Q: The target is a MIP18 family-like domain-containing protein: MAKIDQLNETEQDILEIIKTVPDPEVSVNIVDLGLIYEVDHNEEDKQIHVIMTLSARGCPVGDTILQHVQTVVSNMYPGFHVDVDLVWEPQWTPELITEDGRAQLDGGF

The starting antibody Fv, numbered sequentially along its heavy (HC) and light (LC) chains, is: VH: QVQLQQSGPRLVRPSQTLSLTCAISGDSVNSKVIVVSWIRQSPSRGLEWLGRTIIAWDVNNYYAVSVKSRITVNPDTSRNQFTLQLNSVTPEDTALYYCAREIFRFLTGEYFSYWGQGTLVTVSS VL: QSALTQPASVSGSPGQSITISCTGTSSNIGDYDAVSWYQQHPDKAPKVLLYDVSKRPSGVSSRFSGSKSGNTASLTISGLQAEDQADYHCSSDAERNIWVFGGGTKLTVL

Backbone model:
Amino acid sequence: MAKIDQLNETEQDILEIIKTVPDPEVSVNIVDLGLIYEVDHNEEDKQIHVIMTLSARGCPVGDTILQHVQTVVSNMYPGFHVDVDLVWEPQWTPELITEDGRAQLDGGF
Amino acid sequence: QVQLQQSGPRLVRPSQTLSLTCAISGDSVNSKVIVVSWIRQSPSRGLEWLGRTIIAWDVNNYYAVSVKSRITVNPDTSRNQFTLQLNSVTPEDTALYYCAREIFRFLTGEYFSYWGQGTLVTVSS
Amino acid sequence: QSALTQPASVSGSPGQSITISCTGTSSNIGDYDAVSWYQQHPDKAPKVLLYDVSKRPSGVSSRFSGSKSGNTASLTISGLQAEDQADYHCSSDAERNIWVFGGGTKLTVL
């Protein structure tokens, strides 16, 4: 199980793939919004596990985001079983937004 | 300011289709994510959620199990209008019908809902 | 039948605190923090008071607070005022394809 600050090279590559998924409301990628908690890659078992959250439980686009993550990772790792799990602990806070994410939110495109 | 204006007939005969329109104006017309729900209220059942339309990259509709076979919600984003259709109505569908614009703010985590004025629909012959 | 159970009525005196309960199941209350509370004055549409059990939107008085224990969520109104006399509804969207409401509670301020 690899938390975001402990990723191996393959897990970091998977994280970069997940960065192609924006939040539809704010148009900043969900990694820079701090929504991805863990990425685990198991080559032997052919499994990828992504643990993520949303900013609030009532988030209306949650299913859309989770499906998009599933799709982009599965497309880049054919033959892998990809699980995207939604968790609510630890609770997301705006402090989890990366420096790059905050710059994009402040800069507005 | 978000405002919702409802329109539609107030009397519908049994077996016919109930059709209501919700027109939305104000700041929400510029939102990238639009969420509209339909809710009805009666003395016997209280508040009852009927369905939700979510417009983001695509359009997704969700319906309450109790009405899923009879309900359609149709967005018209060019007019910022949402239409509820409920088929094959009976007197048990008599209720005060509301539309609501739900706003989920990502950064603050705040939730707001703005409701229309309500439309009392009577189903009787 | 309401999916969530609320008392039909509660009453209190000005200045007191009152609590309104909302009881469901593990799947719609107990296992998730997905309860909202709405205030409805006569002839008005409902207005959200709390979401995610205890969070308050901007502009809602801090006299309204929320909590959850087991399968029961609670709305507490402290420092009761005459204008608090209204109907109060709880809801849950923990089962994401299903948004459900309680039967409503009429609060009388005596």

All structures and binding changes here are computed predictions, not lab measurements.

What is your verdict on the first trial, HC G109Q/LC A34V?

A: Favourable; predicted binding goes up, and both swaps are carried forward. Neither original residue has a steady contact. Now HC Q109 in CDR-H3 hydrogen-bonds to the backbone of target S55, and LC V34 in CDR-L1 rests against target R57. Extra reach probably helps, though either swap could be responsible.

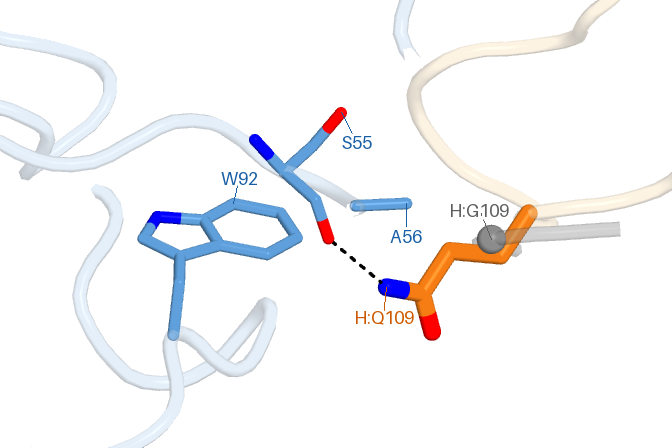
HC G109Q beside target S55, A56 and W92, with the old side chain gray, the new one orange and target residues blue. The close-ups each come from a single predicted structure, whose polar contacts are dashed; the description keeps to bonds found in a majority of the models.

Q: Does HC I54E/W57P weaken or strengthen binding?

A: It greatly weakens predicted binding. In CDR-H2, HC I54 lies against target P60, while HC W57 covers target P22, P24, T64 and H68. The variant cannot be placed reliably, so its contacts are unknown.

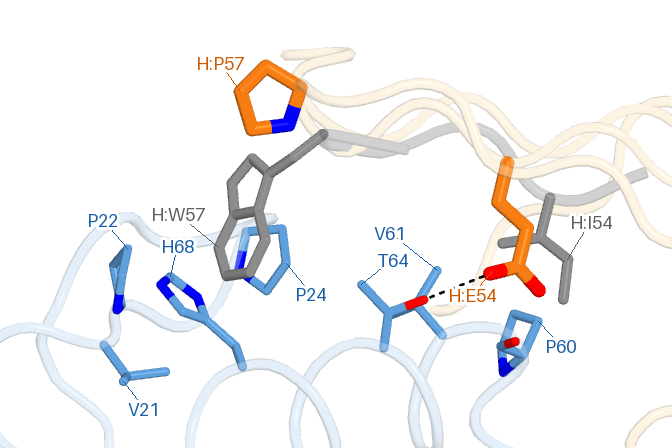
HC I54E/W57P with target P22, P24, P60, T64 and H68.

Q: Quick check on HC R105D: gain, loss or wash?

A: A predicted loss. This CDR-H3 arginine only grazes target E25, and aspartate makes no steady contact. Neighbouring HC F106 also loses its backbone hydrogen bond to target E25, perhaps because like charges push the loop away.

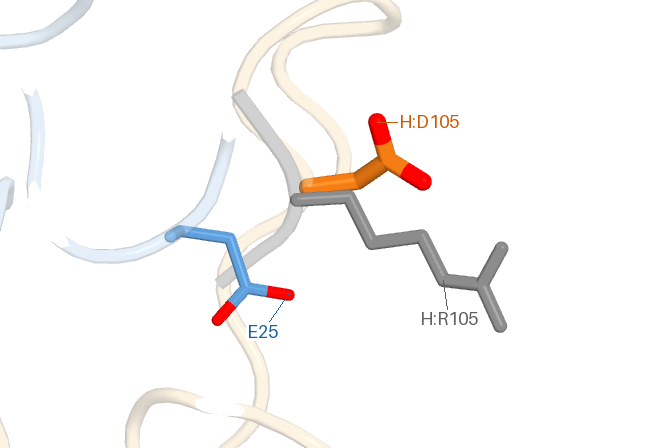
HC R105D near target E25.

Q: Would skipping HC I54E alone mean missing a better binder?

A: No, modelled binding declines sharply. Isoleucine packs against target P60, whereas glutamate only skims target P60, V61 and T64. A charge probably suits this largely nonpolar patch poorly.

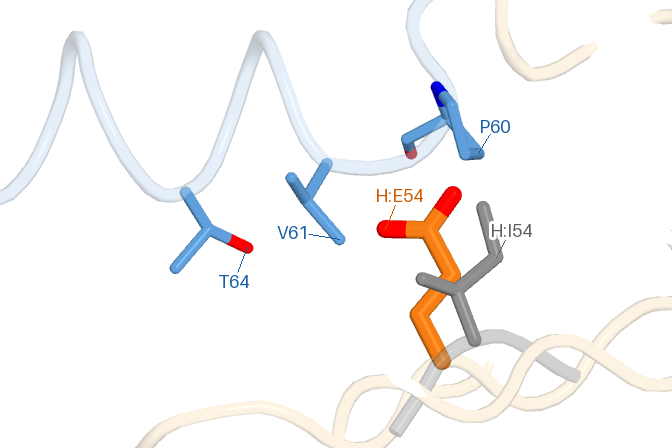
HC I54E with target P60, V61 and T64.

Q: Does HC V35L/LC N97M tend to improve or spoil binding?

A: It is predicted to spoil it badly. HC 35 in CDR-H1 touches target P60 either way. In CDR-L3, LC N97 brushes target C59, P60 and D63, while methionine settles against that proline. HC D58 and N60 lose hydrogen bonds to target T64, possibly through crowding by either swap.

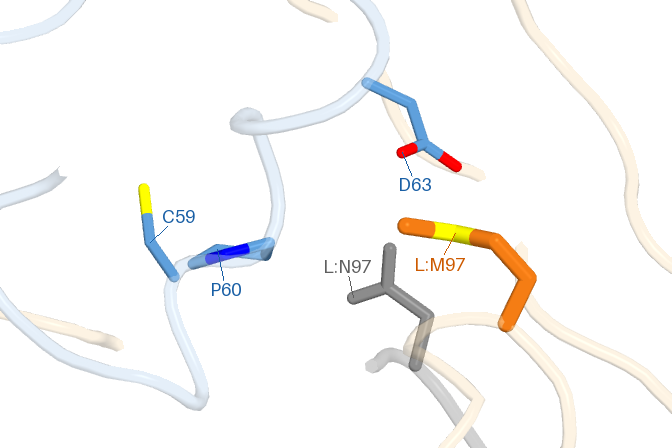
LC N97M with target C59, P60 and D63.

Q: What is the net effect of HC W57Y on the running best?

A: A net loss in predicted binding. Tyrosine keeps tryptophan's partners, adds target V21 and I65, and hydrogen-bonds to the backbone of target P22. Elsewhere, HC I54 shifts from target P60 to V61, and HC D58 loses its bond to target T64, which may outweigh those additions.

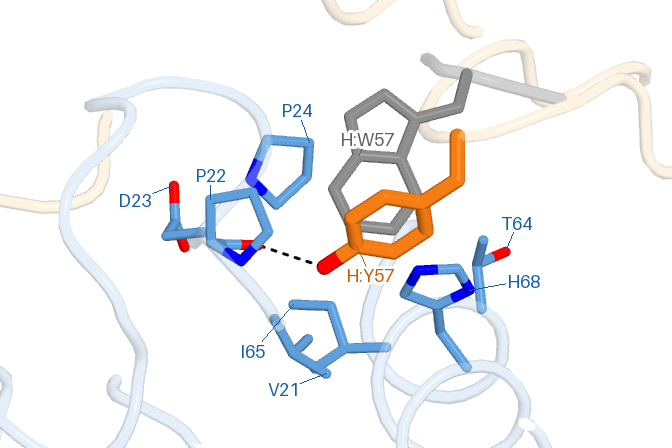
HC W57Y with target V21, P22, P24, T64, I65 and H68.

Q: How would you judge HC F104I/R105N?

A: Very unfavourable; computed binding drops steeply. The CDR-H3 phenylalanine sits against target G58 and P60, which isoleucine hardly reaches. Asparagine gives up arginine's faint contact with target E25, and HC F106 loses its backbone bond there. Both swaps may contribute.

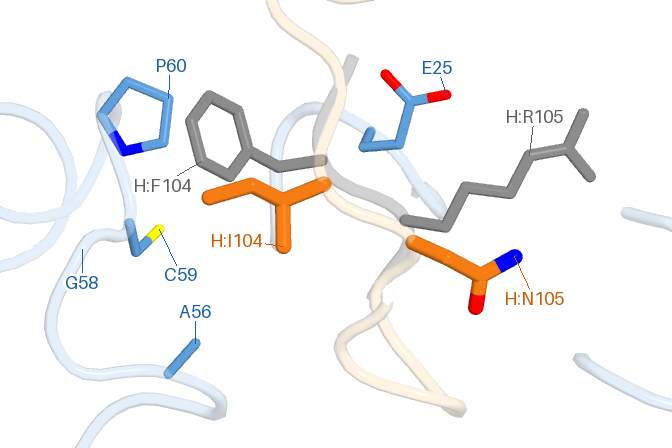
HC F104I/R105N with target E25, G58 and P60.

Q: Is binding stronger or weaker with LC A94R/R96G?

A: Weaker, as modelled. In CDR-L3, the backbone hydrogen bond from LC A94 to target R57 disappears, and the new arginine finds no steady partner. LC R96 forms a salt bridge with target D63 and lies against target L86 and W88; glycine merely grazes the aspartate. Either loss could matter.

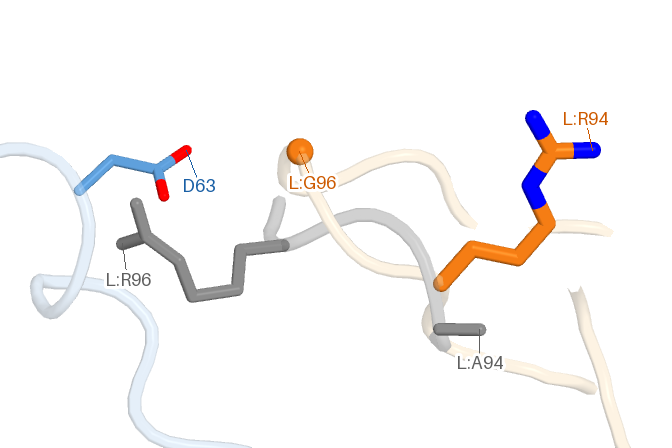
LC A94R/R96G near target D63, with the old binder overlaid on the new pose.

Q: HC W57S/LC D93L: gain, loss or wash?

A: A predicted gain, and both swaps join the running best. Serine trades tryptophan's broad contact for a light touch on target T64. In CDR-L3, leucine nestles against target G58, which aspartate scarcely reaches. Replacing a charge with nonpolar packing may help, but neither swap is tried alone.

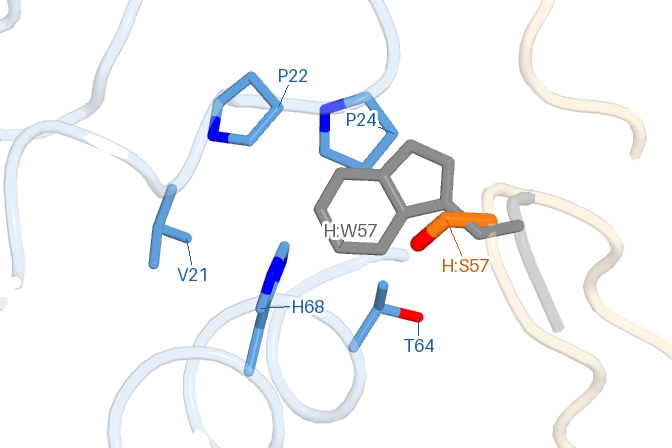
HC W57S with target P22, P24, T64 and H68.

Q: If I leave out HC N60H, do I miss a better binder?

A: No, expected binding declines. Both residues hydrogen-bond from CDR-H2 to target T64, and histidine adds packing against target D63, so the contacts don't explain the drop.

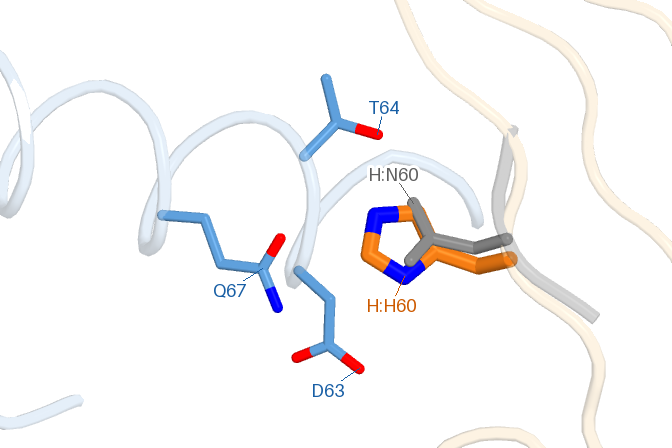
HC N60H with target D63, T64 and Q67.

Q: Can you tell me whether HC D58R/F104V improves or spoils binding?

A: It spoils predicted binding severely. In CDR-H2, arginine still touches target T64 and reaches target Q67, but exchanges aspartate's hydrogen bond to target T64 for one to T71. Of the phenylalanine's target partners, now A56, C59 and P60, valine keeps only the proline. Losing the ring is a plausible cost, though the charge reversal could matter too.

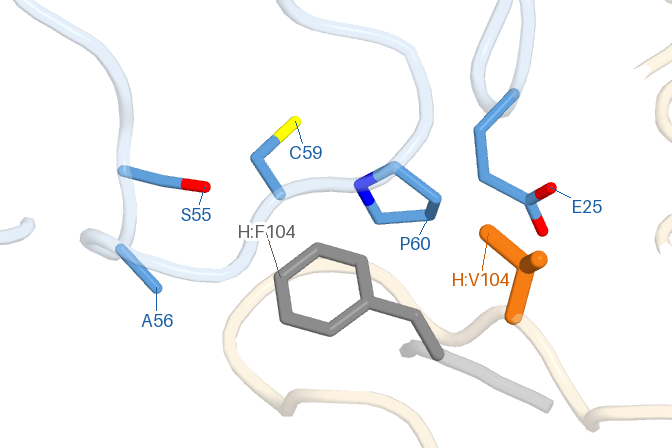
HC F104V with target A56, C59 and P60.

Q: What does HC F106I do overall?

A: It brings a large net loss in modelled binding. This CDR-H3 phenylalanine fits among target V26, L33, S55 and W92, with a backbone hydrogen bond to target E25. Isoleucine retains only target V26 and L33, suggesting that this pocket needs the ring's size and shape as well as its hydrophobicity.

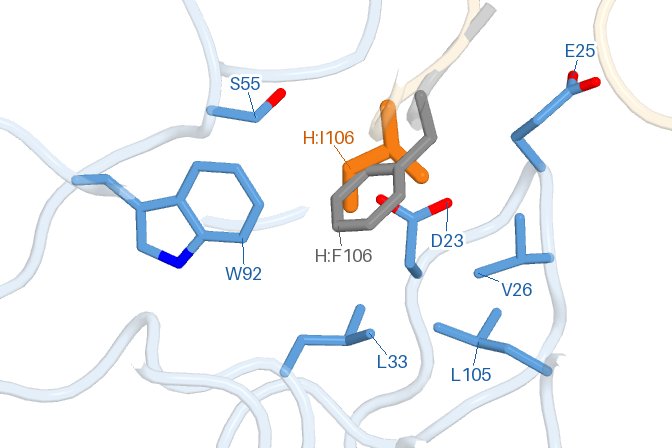
HC F106I with target E25, V26, L33, S55 and W92.

Q: What verdict does HC I54Y/A56E get?

A: Strongly unfavourable for predicted binding. In CDR-H2, HC I54 and A56 lean on target P60 and P24 respectively. No trustworthy pose emerges for the variant, so a poor fit of bulk or charge against these prolines is only a guess.

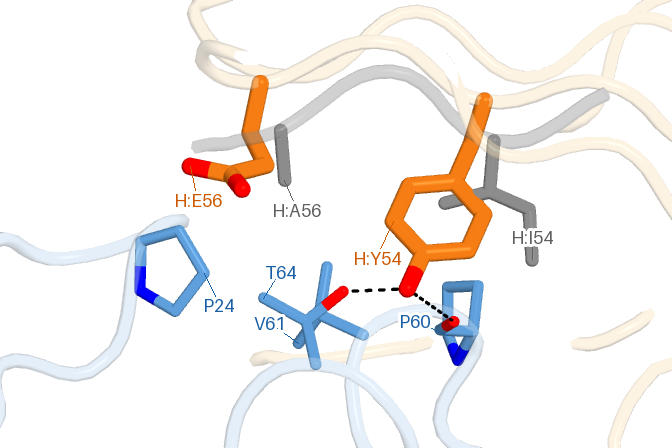
HC I54Y/A56E with target P24, P60, V61 and T64.

Q: Does HC L107I strengthen or weaken binding?

A: It is expected to weaken it. The CDR-H3 leucine lightly touches target I97 and L105, while isoleucine meets target W92. Branching nearer the backbone might disturb the loop, but the contacts give no clear cause.

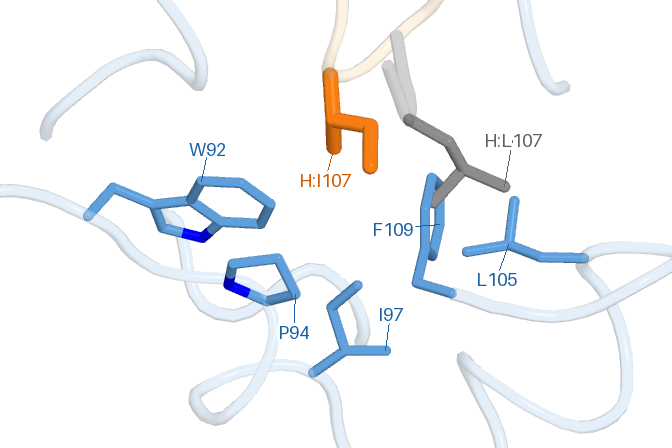
HC L107I with target W92, I97 and L105.

Q: Is HC I54V a gain, a loss or a wash?

A: A computed gain, making this the running best. Valine keeps isoleucine's contact with target P60, while HC F104 loses target A56 and C59. A smaller nonpolar residue may fit more comfortably, though the contacts don't show why.

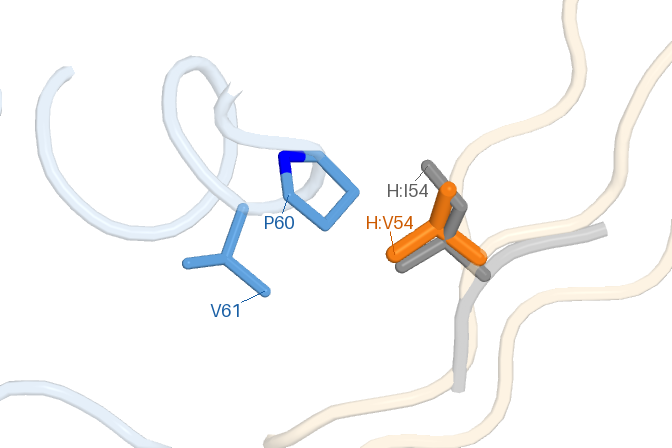
HC I54V with target P60 and V61.

Q: Would dropping HC V54I/R105Y cost me a better binder?

A: No, predicted binding falls a long way. HC 54 still meets target P60, but tyrosine lacks arginine's slight contact with target E25, and HC L107 shifts from target L105 to W92. Undoing the previous gain probably explains part of the fall, and losing arginine the rest.

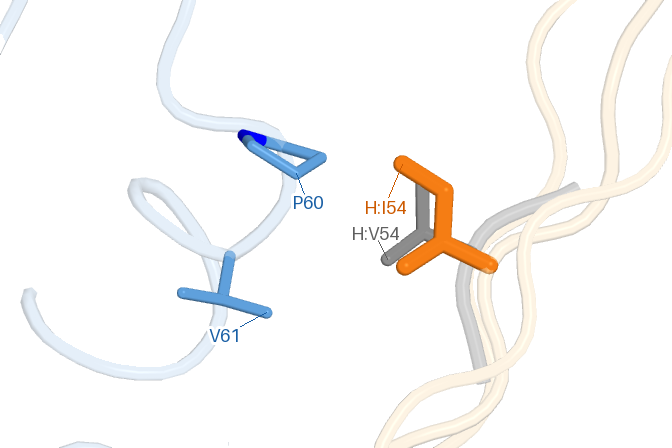
HC V54I with target P60 and V61.

Q: Is LC V34Q likely to improve or spoil binding?

A: Seemingly neither; the prediction is about level, and valine stays. Valine lies against target R57, whereas glutamine just brushes target G58. HC V54 loses target P60 as HC Y111 picks it up, so the changes may offset one another.

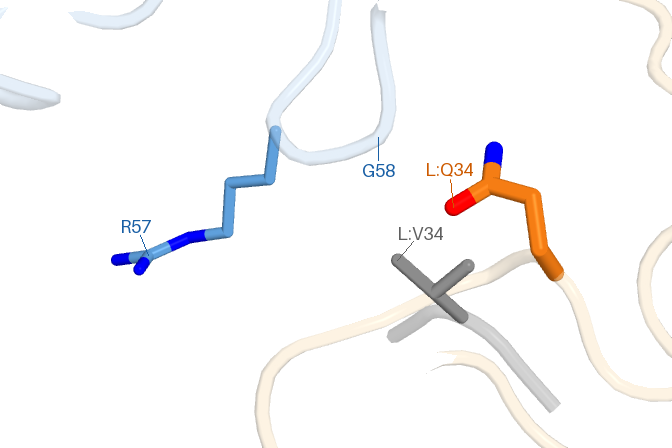
LC V34Q with target R57 and G58.

Q: Which design comes out best overall?

A: The one carrying HC I54V/W57S/G109Q and LC A34V/D93L. It has a confidently modelled interface and is predicted to bind far better than the start: VH: QVQLQQSGPRLVRPSQTLSLTCAISGDSVNSKVIVVSWIRQSPSRGLEWLGRTVIASDVNNYYAVSVKSRITVNPDTSRNQFTLQLNSVTPEDTALYYCAREIFRFLTQEYFSYWGQGTLVTVSS VL: QSALTQPASVSGSPGQSITISCTGTSSNIGDYDVVSWYQQHPDKAPKVLLYDVSKRPSGVSSRFSGSKSGNTASLTISGLQAEDQADYHCSSLAERNIWVFGGGTKLTVL

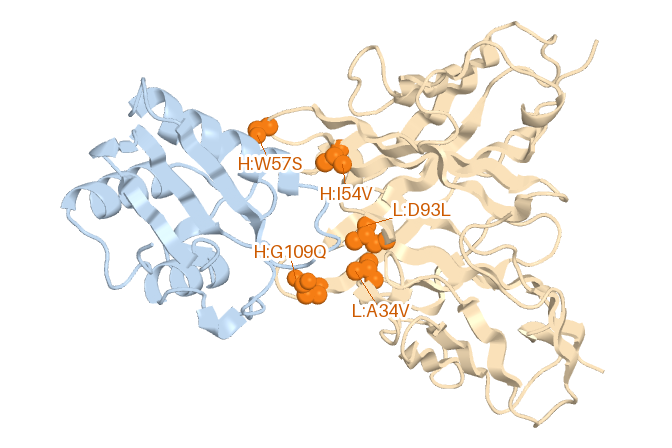
The final complex, with the target pale blue, the binder pale orange and side chains that differ from the start as orange spheres.

Q: What does this target want from a binder?

A: The predictions favour compact nonpolar residues around its prolines: HC V35 and V54 on target P60, and HC V33 and A56 on target P24. They also favour aromatic rings in CDR-H3, most clearly HC F106 among target V26, L33 and W92, and probably HC F104 on target P60, which is only changed in paired swaps. Leucine is preferred to isoleucine at HC 107, beside target L105.

Polar contacts surround that core. HC K32 bonds to target S27, HC D58 and N60 to target T64, and HC Y62 and LC R96 to target D63, while LC D31, Y32 and V34 hold target R57. Arginine is favoured at HC 105 despite its faint contact. HC Q109 with LC V34, and HC S57 with LC L93, are supported as pairs.

The predictions argue against acidic residues at HC 54 or 105, shrinking either phenylalanine and, more tentatively, adding bulk around target P60. Extra contacts alone, as with HC W57Y or N60H, do not ensure better predicted binding.